# Substitutions in a minibinder against ribosomal silencing factor RsfS

The target was ribosomal silencing factor RsfS from Bacteroidota.

Target sequence: MTAEELCKVIVKGMEDKKASNIVLMDLRDIFSTMTDFFVICSATSDTQVDGISNAIEEEVYKTNKERPWMSEGKNTRQWVLLDYANVVVHIFLKDTREFYQLEELWGDAKITKIESQ

Starting binder sequence: SRPKRYVFIYEMLVALHRNHLRHLEEEGAPEEEIQEARDEVEKYERKLRKAQQEVREEEAAAAQ

All structures were predicted, and each effect was derived by comparing computed interfaces rather than by measurement.

1. With R5L/Y6E, the complex was predicted to form far less readily than with the parent, meaning the best design so far, here the starting binder. On the binder's first helix, R5 had made a salt bridge with target D83 and hydrogen bonds to the backbone of target M34 and A85, while Y6 had rested against target M70. Leucine cannot supply those polar bonds and glutamate is a poor partner for methionine, so either substitution could have been responsible. The variant could not be placed reliably on the target, leaving its contacts unknown.

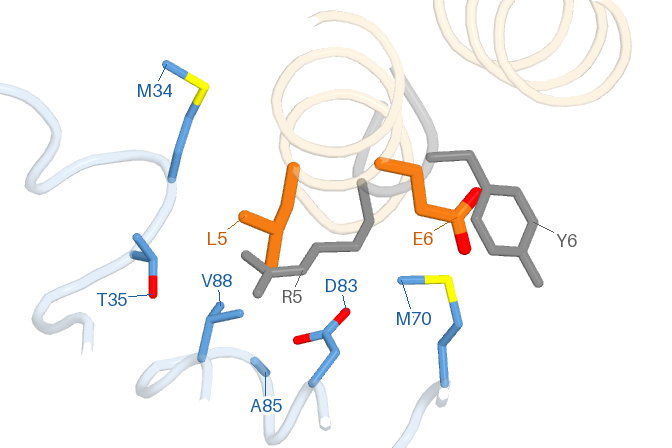
R5L/Y6E, with old side chains in gray, new ones in orange and target residues, including M34, M70, D83 and A85, in blue. Here and below, any dashes link polar atoms that lie close in one sampled model; the discussion ignores those that don't recur across predictions.

2. With E27R in place, the target was engaged about as well as by the parent in the prediction. The arginine kept the glutamate's contact with target F99 and added a salt bridge to target E98. Exposed charge pairs often gain little over contact with water, which may explain why the parent was not displaced.

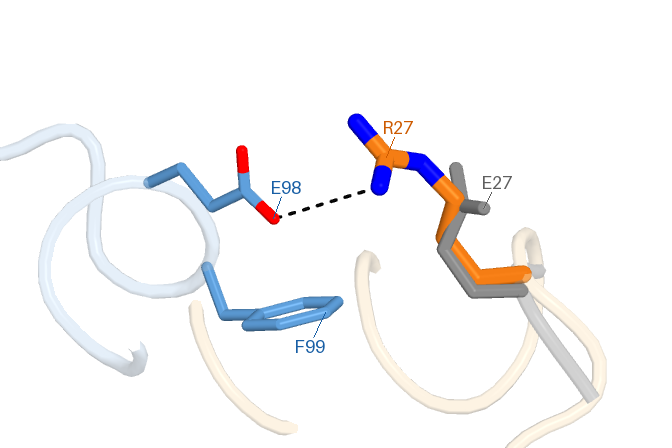
E27R beside target E98 and F99.

3. Predicted binding stayed about the same with M12L. Methionine had lain against target F38, H90 and W106, and leucine retained F38 and W106 but not H90. Either nonpolar side chain appeared to suit this aromatic patch, and M12 was kept.

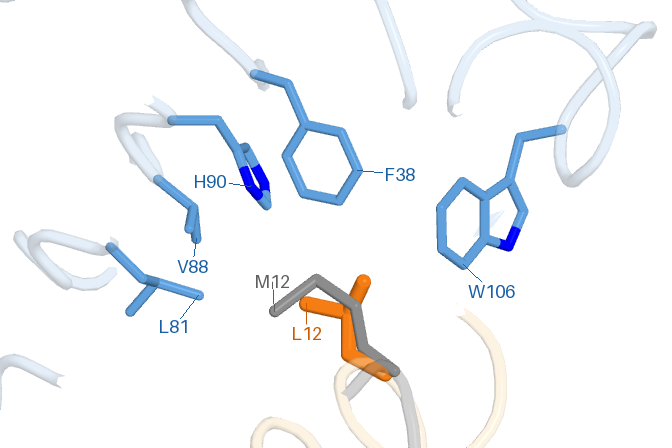
M12L with target F38, H90 and W106.

4. For the R2I variant, expected affinity remained level with the parent's. Arginine had rested on target W69, which isoleucine only grazed, suggesting that this contact contributed little. The substitution was not carried forward.

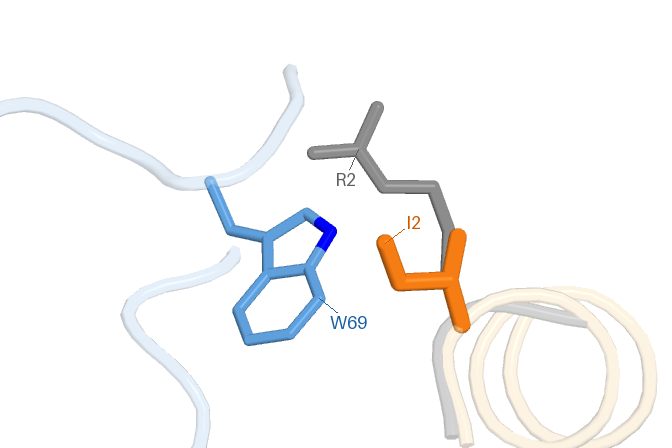
R2I next to target W69.

5. L13F/Y44F on the binder lowered predicted binding. F13 met the same target residues as leucine had: E72, W79 and L81. On the second helix, removing the hydroxyl of binder Y44 abolished its hydrogen bond to target E72, which F44 scarcely reached. The lost bond, crowding by the larger ring at position 13, or both could account for the decline, and the parent was retained.

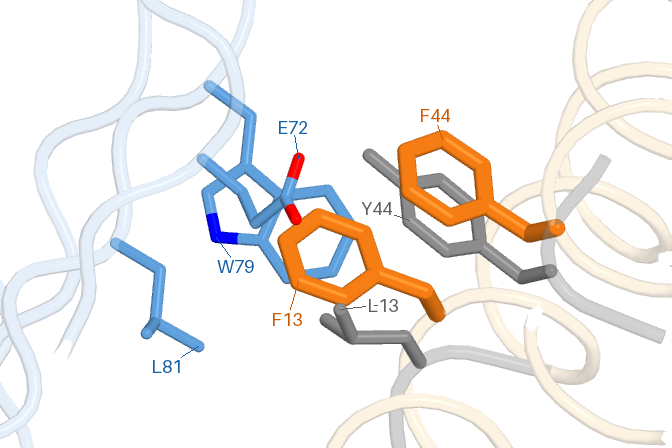
L13F/Y44F with target E72, W79 and L81.

6. After R5A/L13R, the modelled interface was plausibly far less stable, and the pair was discarded. No dependable bound arrangement emerged, so only the parent's contacts offered an explanation. Alanine could not replace the bonds from binder R5 to target D83 and the target backbone. Arginine at position 13 would bring a charge toward nonpolar target W79 and L81, albeit with target E72 nearby. The two effects could not be separated.

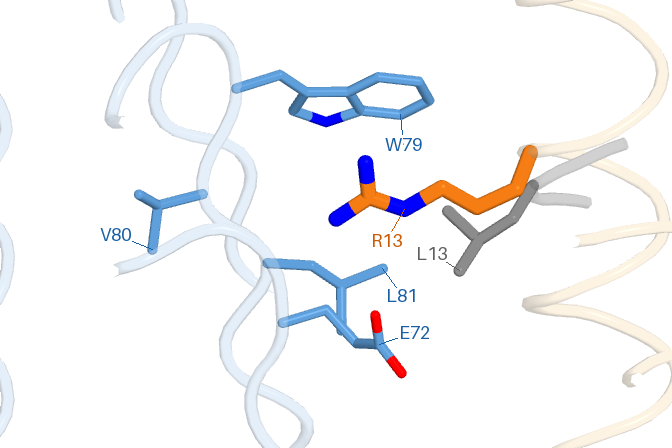
L13R with target E72, W79, V80 and L81.

7. When the binder underwent I9L/L16I, its complex was predicted to form about as readily as the parent's. L9 still contacted target M70 and D83, while I16 kept target W79, Y100, L102 and L105 and added W106. Nearby, binder H20 gained a hydrogen bond to the backbone of target F99, and binder N19 lost its bond to that of target Y100. Exchanging these isomers preserved size and nonpolar character, which probably explained the tolerance. The parent was unchanged.

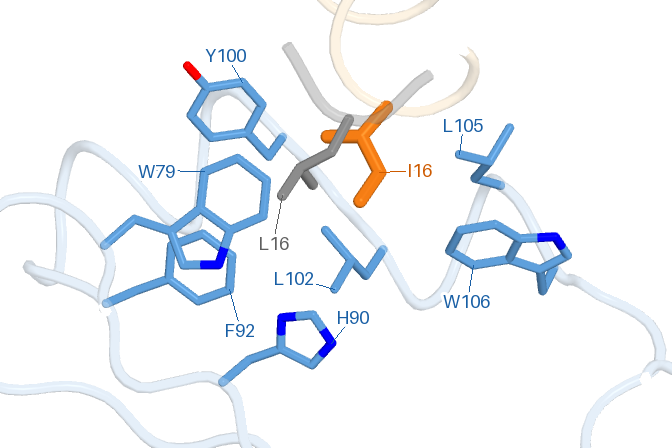
L16I among target W79, Y100, L102, L105 and W106.

8. With L13W in place, the target was predicted to be engaged less well than by the parent, which was kept. Tryptophan retained the contacts with target E72, W79 and L81, and binder I9 and Y10 gained contacts with target L81 and E72, respectively. The contacts therefore did not explain the loss. Together with steps 5 and 6, it suggested that this site accommodates leucine more easily than larger side chains.

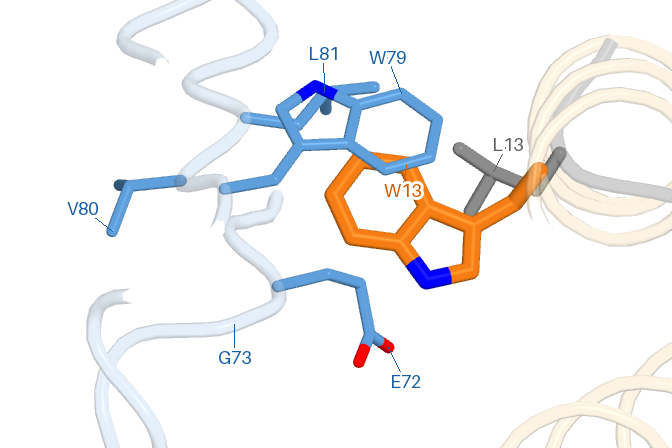
L13W with target E72, G73, W79 and L81.

9. Computed binding went up greatly with H20Y, and this variant became the parent. Histidine had contacted target F99 and Y100, with a main-chain hydrogen bond to F99. Tyrosine preserved these interactions and extended to target T96. Elsewhere, binder A15 came against target L105 and binder N19 against target Y100, although some contacts lapsed, including that of binder L16 with target W79. The larger ring plausibly covered this aromatic stretch of the target more completely.

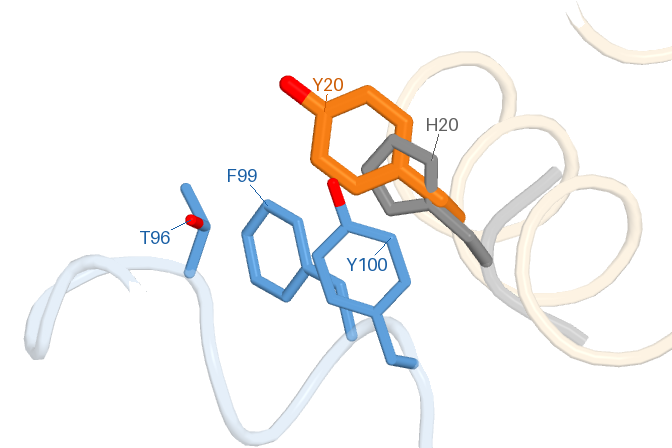
H20Y with target T96, F99 and Y100.

10. For the L16Q variant, predicted affinity fell relative to the new parent. Leucine had lain against target Y100, L102 and L105. Glutamine exchanged L105 for target W79, and binder Y20 lost its main-chain bond to target F99. An amide among largely nonpolar residues may have given up water without gaining a compensating hydrogen bond. The substitution was rejected.

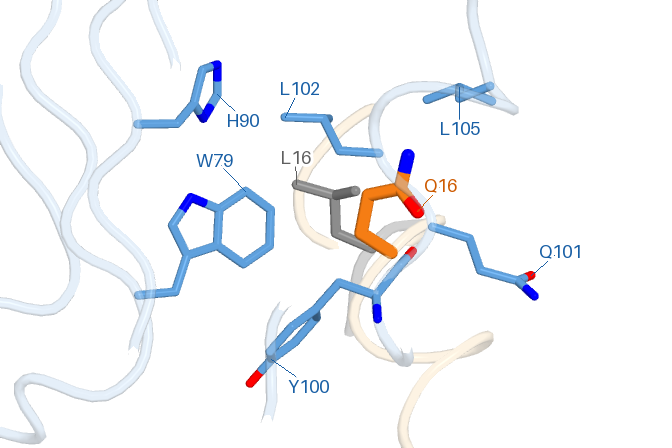
L16Q among target W79, Y100, L102 and L105.

11. R2K/Y20H on the binder brought predicted binding down and was not adopted. Lysine made no persistent contact where arginine had met target W69. Histidine kept target F99 and Y100 but lacked the reach to T96 and the main-chain bond to F99. Since position 2 had tolerated change in step 4 and tyrosine alone had helped in step 9, the reversion at position 20 was the likelier cause.

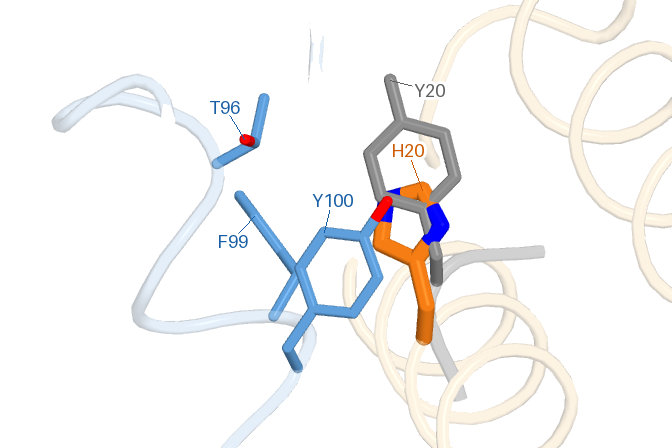
Y20H with target T96, F99 and Y100.

12. The modelled interface after R5H/H17Y was plausibly more stable, and both substitutions entered the parent. H5 replaced the salt bridge to target D83 with a hydrogen bond and close packing. It still bonded to the backbone of target M34, though no longer to that of A85. Y17 spanned target W79 and Y100, whereas histidine had reached only W79. A compact polar ring at position 5 and broader aromatic contact at position 17 could each have helped, but neither was tested alone.

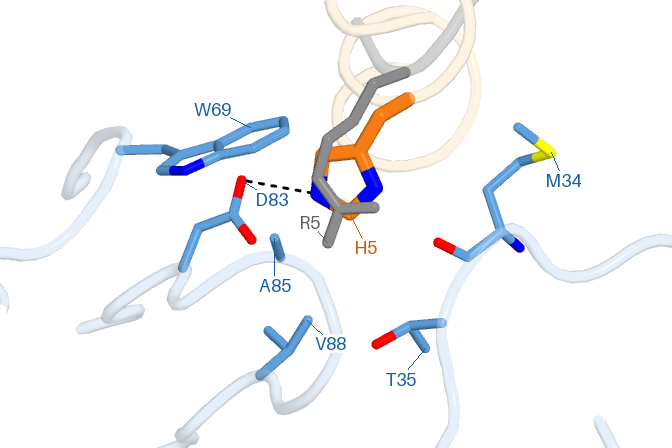
R5H with target M34, W69, D83 and A85.

13. With R2F/F8N, the complex was expected to form far less readily, and the parent stood. F2 kept target W69 and added M34. Binder F8 had been seated against target T33, M34, T35, F38 and W106, whereas asparagine offered only a hydrogen bond to T33. Binder H5 also lost its bond to the backbone of target M34. The missing aromatic packing at position 8 seemed the likelier cause, although a contribution from R2F could not be excluded.

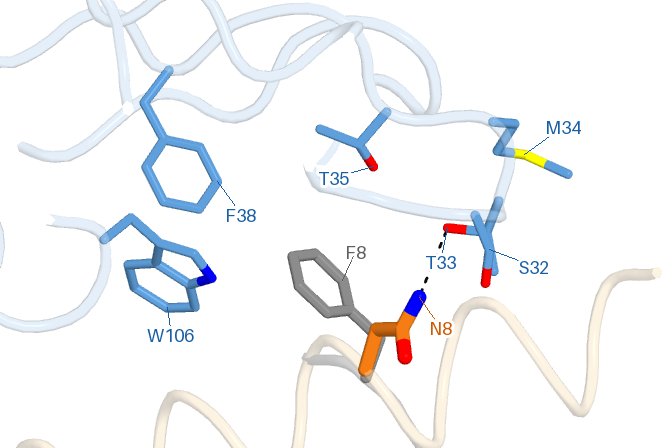
F8N with target T33, M34, T35, F38 and W106.

14. With L16G in place, the target was engaged better than by the parent in the prediction, and glycine was carried forward. Leucine had contacted target W79, Y100, L102 and L105, while glycine only brushed W79 and Y100. Binder M12, however, now reached target W79 and L102. Glycine usually costs both packing and helix stability, but here it may have let neighbouring side chains settle closer. On this reading, the site tolerated leucine or isoleucine without needing their bulk, and disfavored the polar side chain of glutamine.

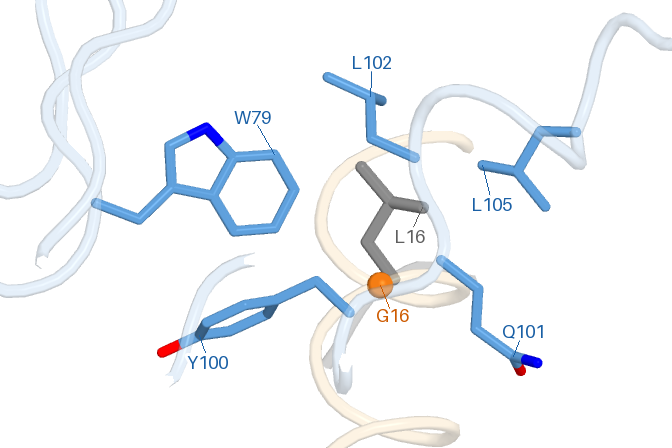
L16G among target W79, Y100, L102 and L105.

15. Predicted binding was essentially unmoved by Y6I. Tyrosine had rested against target M70, with which isoleucine made only marginal contact. The ring thus appeared dispensable in this parent, though Y6 was retained.

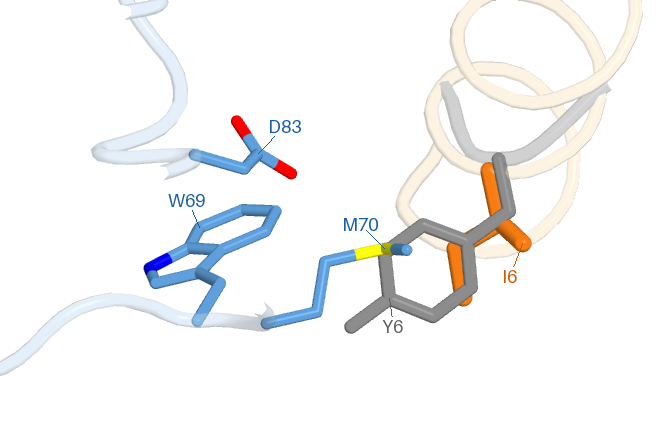
Y6I with target W69, M70 and D83.

16. For the R22D variant, computed affinity stayed about level, leaving the parent in place. Arginine had only skimmed target Q101, and aspartate had no lasting target contact. Tolerance of a charge reversal was consistent with a position at the edge of the interface.

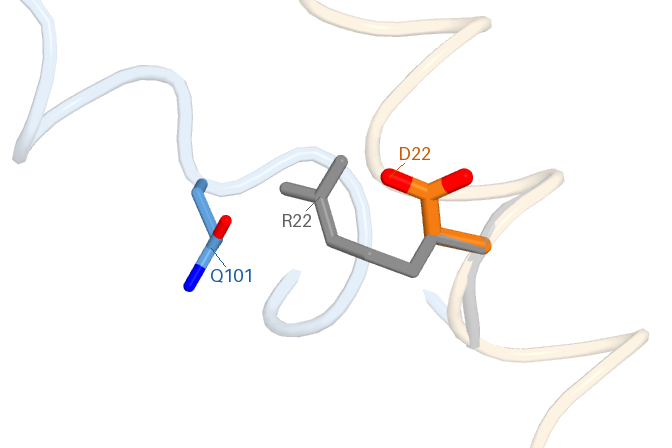
R22D near target Q101.

The best design overall carried R5H/L16G/H17Y/H20Y. It was predicted to bind far better than the starting binder, and its interface was modelled with confidence.

Final binder sequence: SRPKHYVFIYEMLVAGYRNYLRHLEEEGAPEEEIQEARDEVEKYERKLRKAQQEVREEEAAAAQ

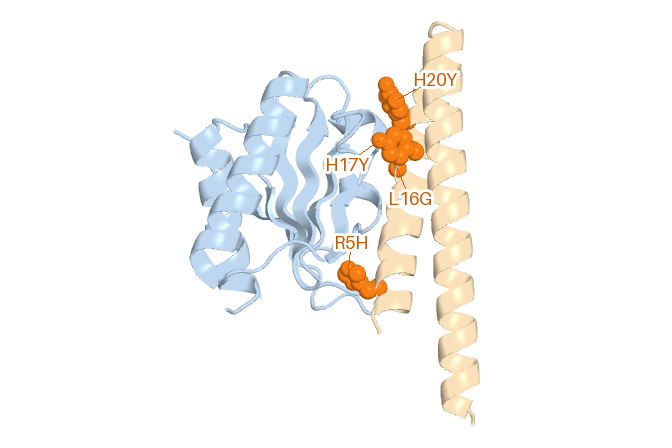
The whole final complex, with the target in pale blue, the binder in pale orange and the side chains that differ from the start as orange spheres.

The predictions favored a binder that laid one largely nonpolar helix face across the aromatic and aliphatic surface of RsfS. The clearest preference was for tyrosine at binder position 20, against target T96, F99 and Y100. The rest of that face was served by phenylalanine at 8 and methionine or leucine at 12, both against target F38 and W106, with isoleucine or leucine at 9 and leucine at 13. Histidine at 5, bonded to target D83 and the M34 backbone, was favored jointly with tyrosine at 17, against target W79 and Y100. Glycine was preferred at 16, at least once H5, Y17 and Y20 were present.

The predictions argued against tryptophan at binder position 13 and glutamine at 16. Less directly, paired substitutions cautioned against other large residues at 13, a small polar residue at 8, loss of side-chain hydrogen bonding at 5 or 44, and possibly an acid at 6. The single substitutions at 2, 6, 22 and 27 offered no predicted gain, even where a salt bridge was added.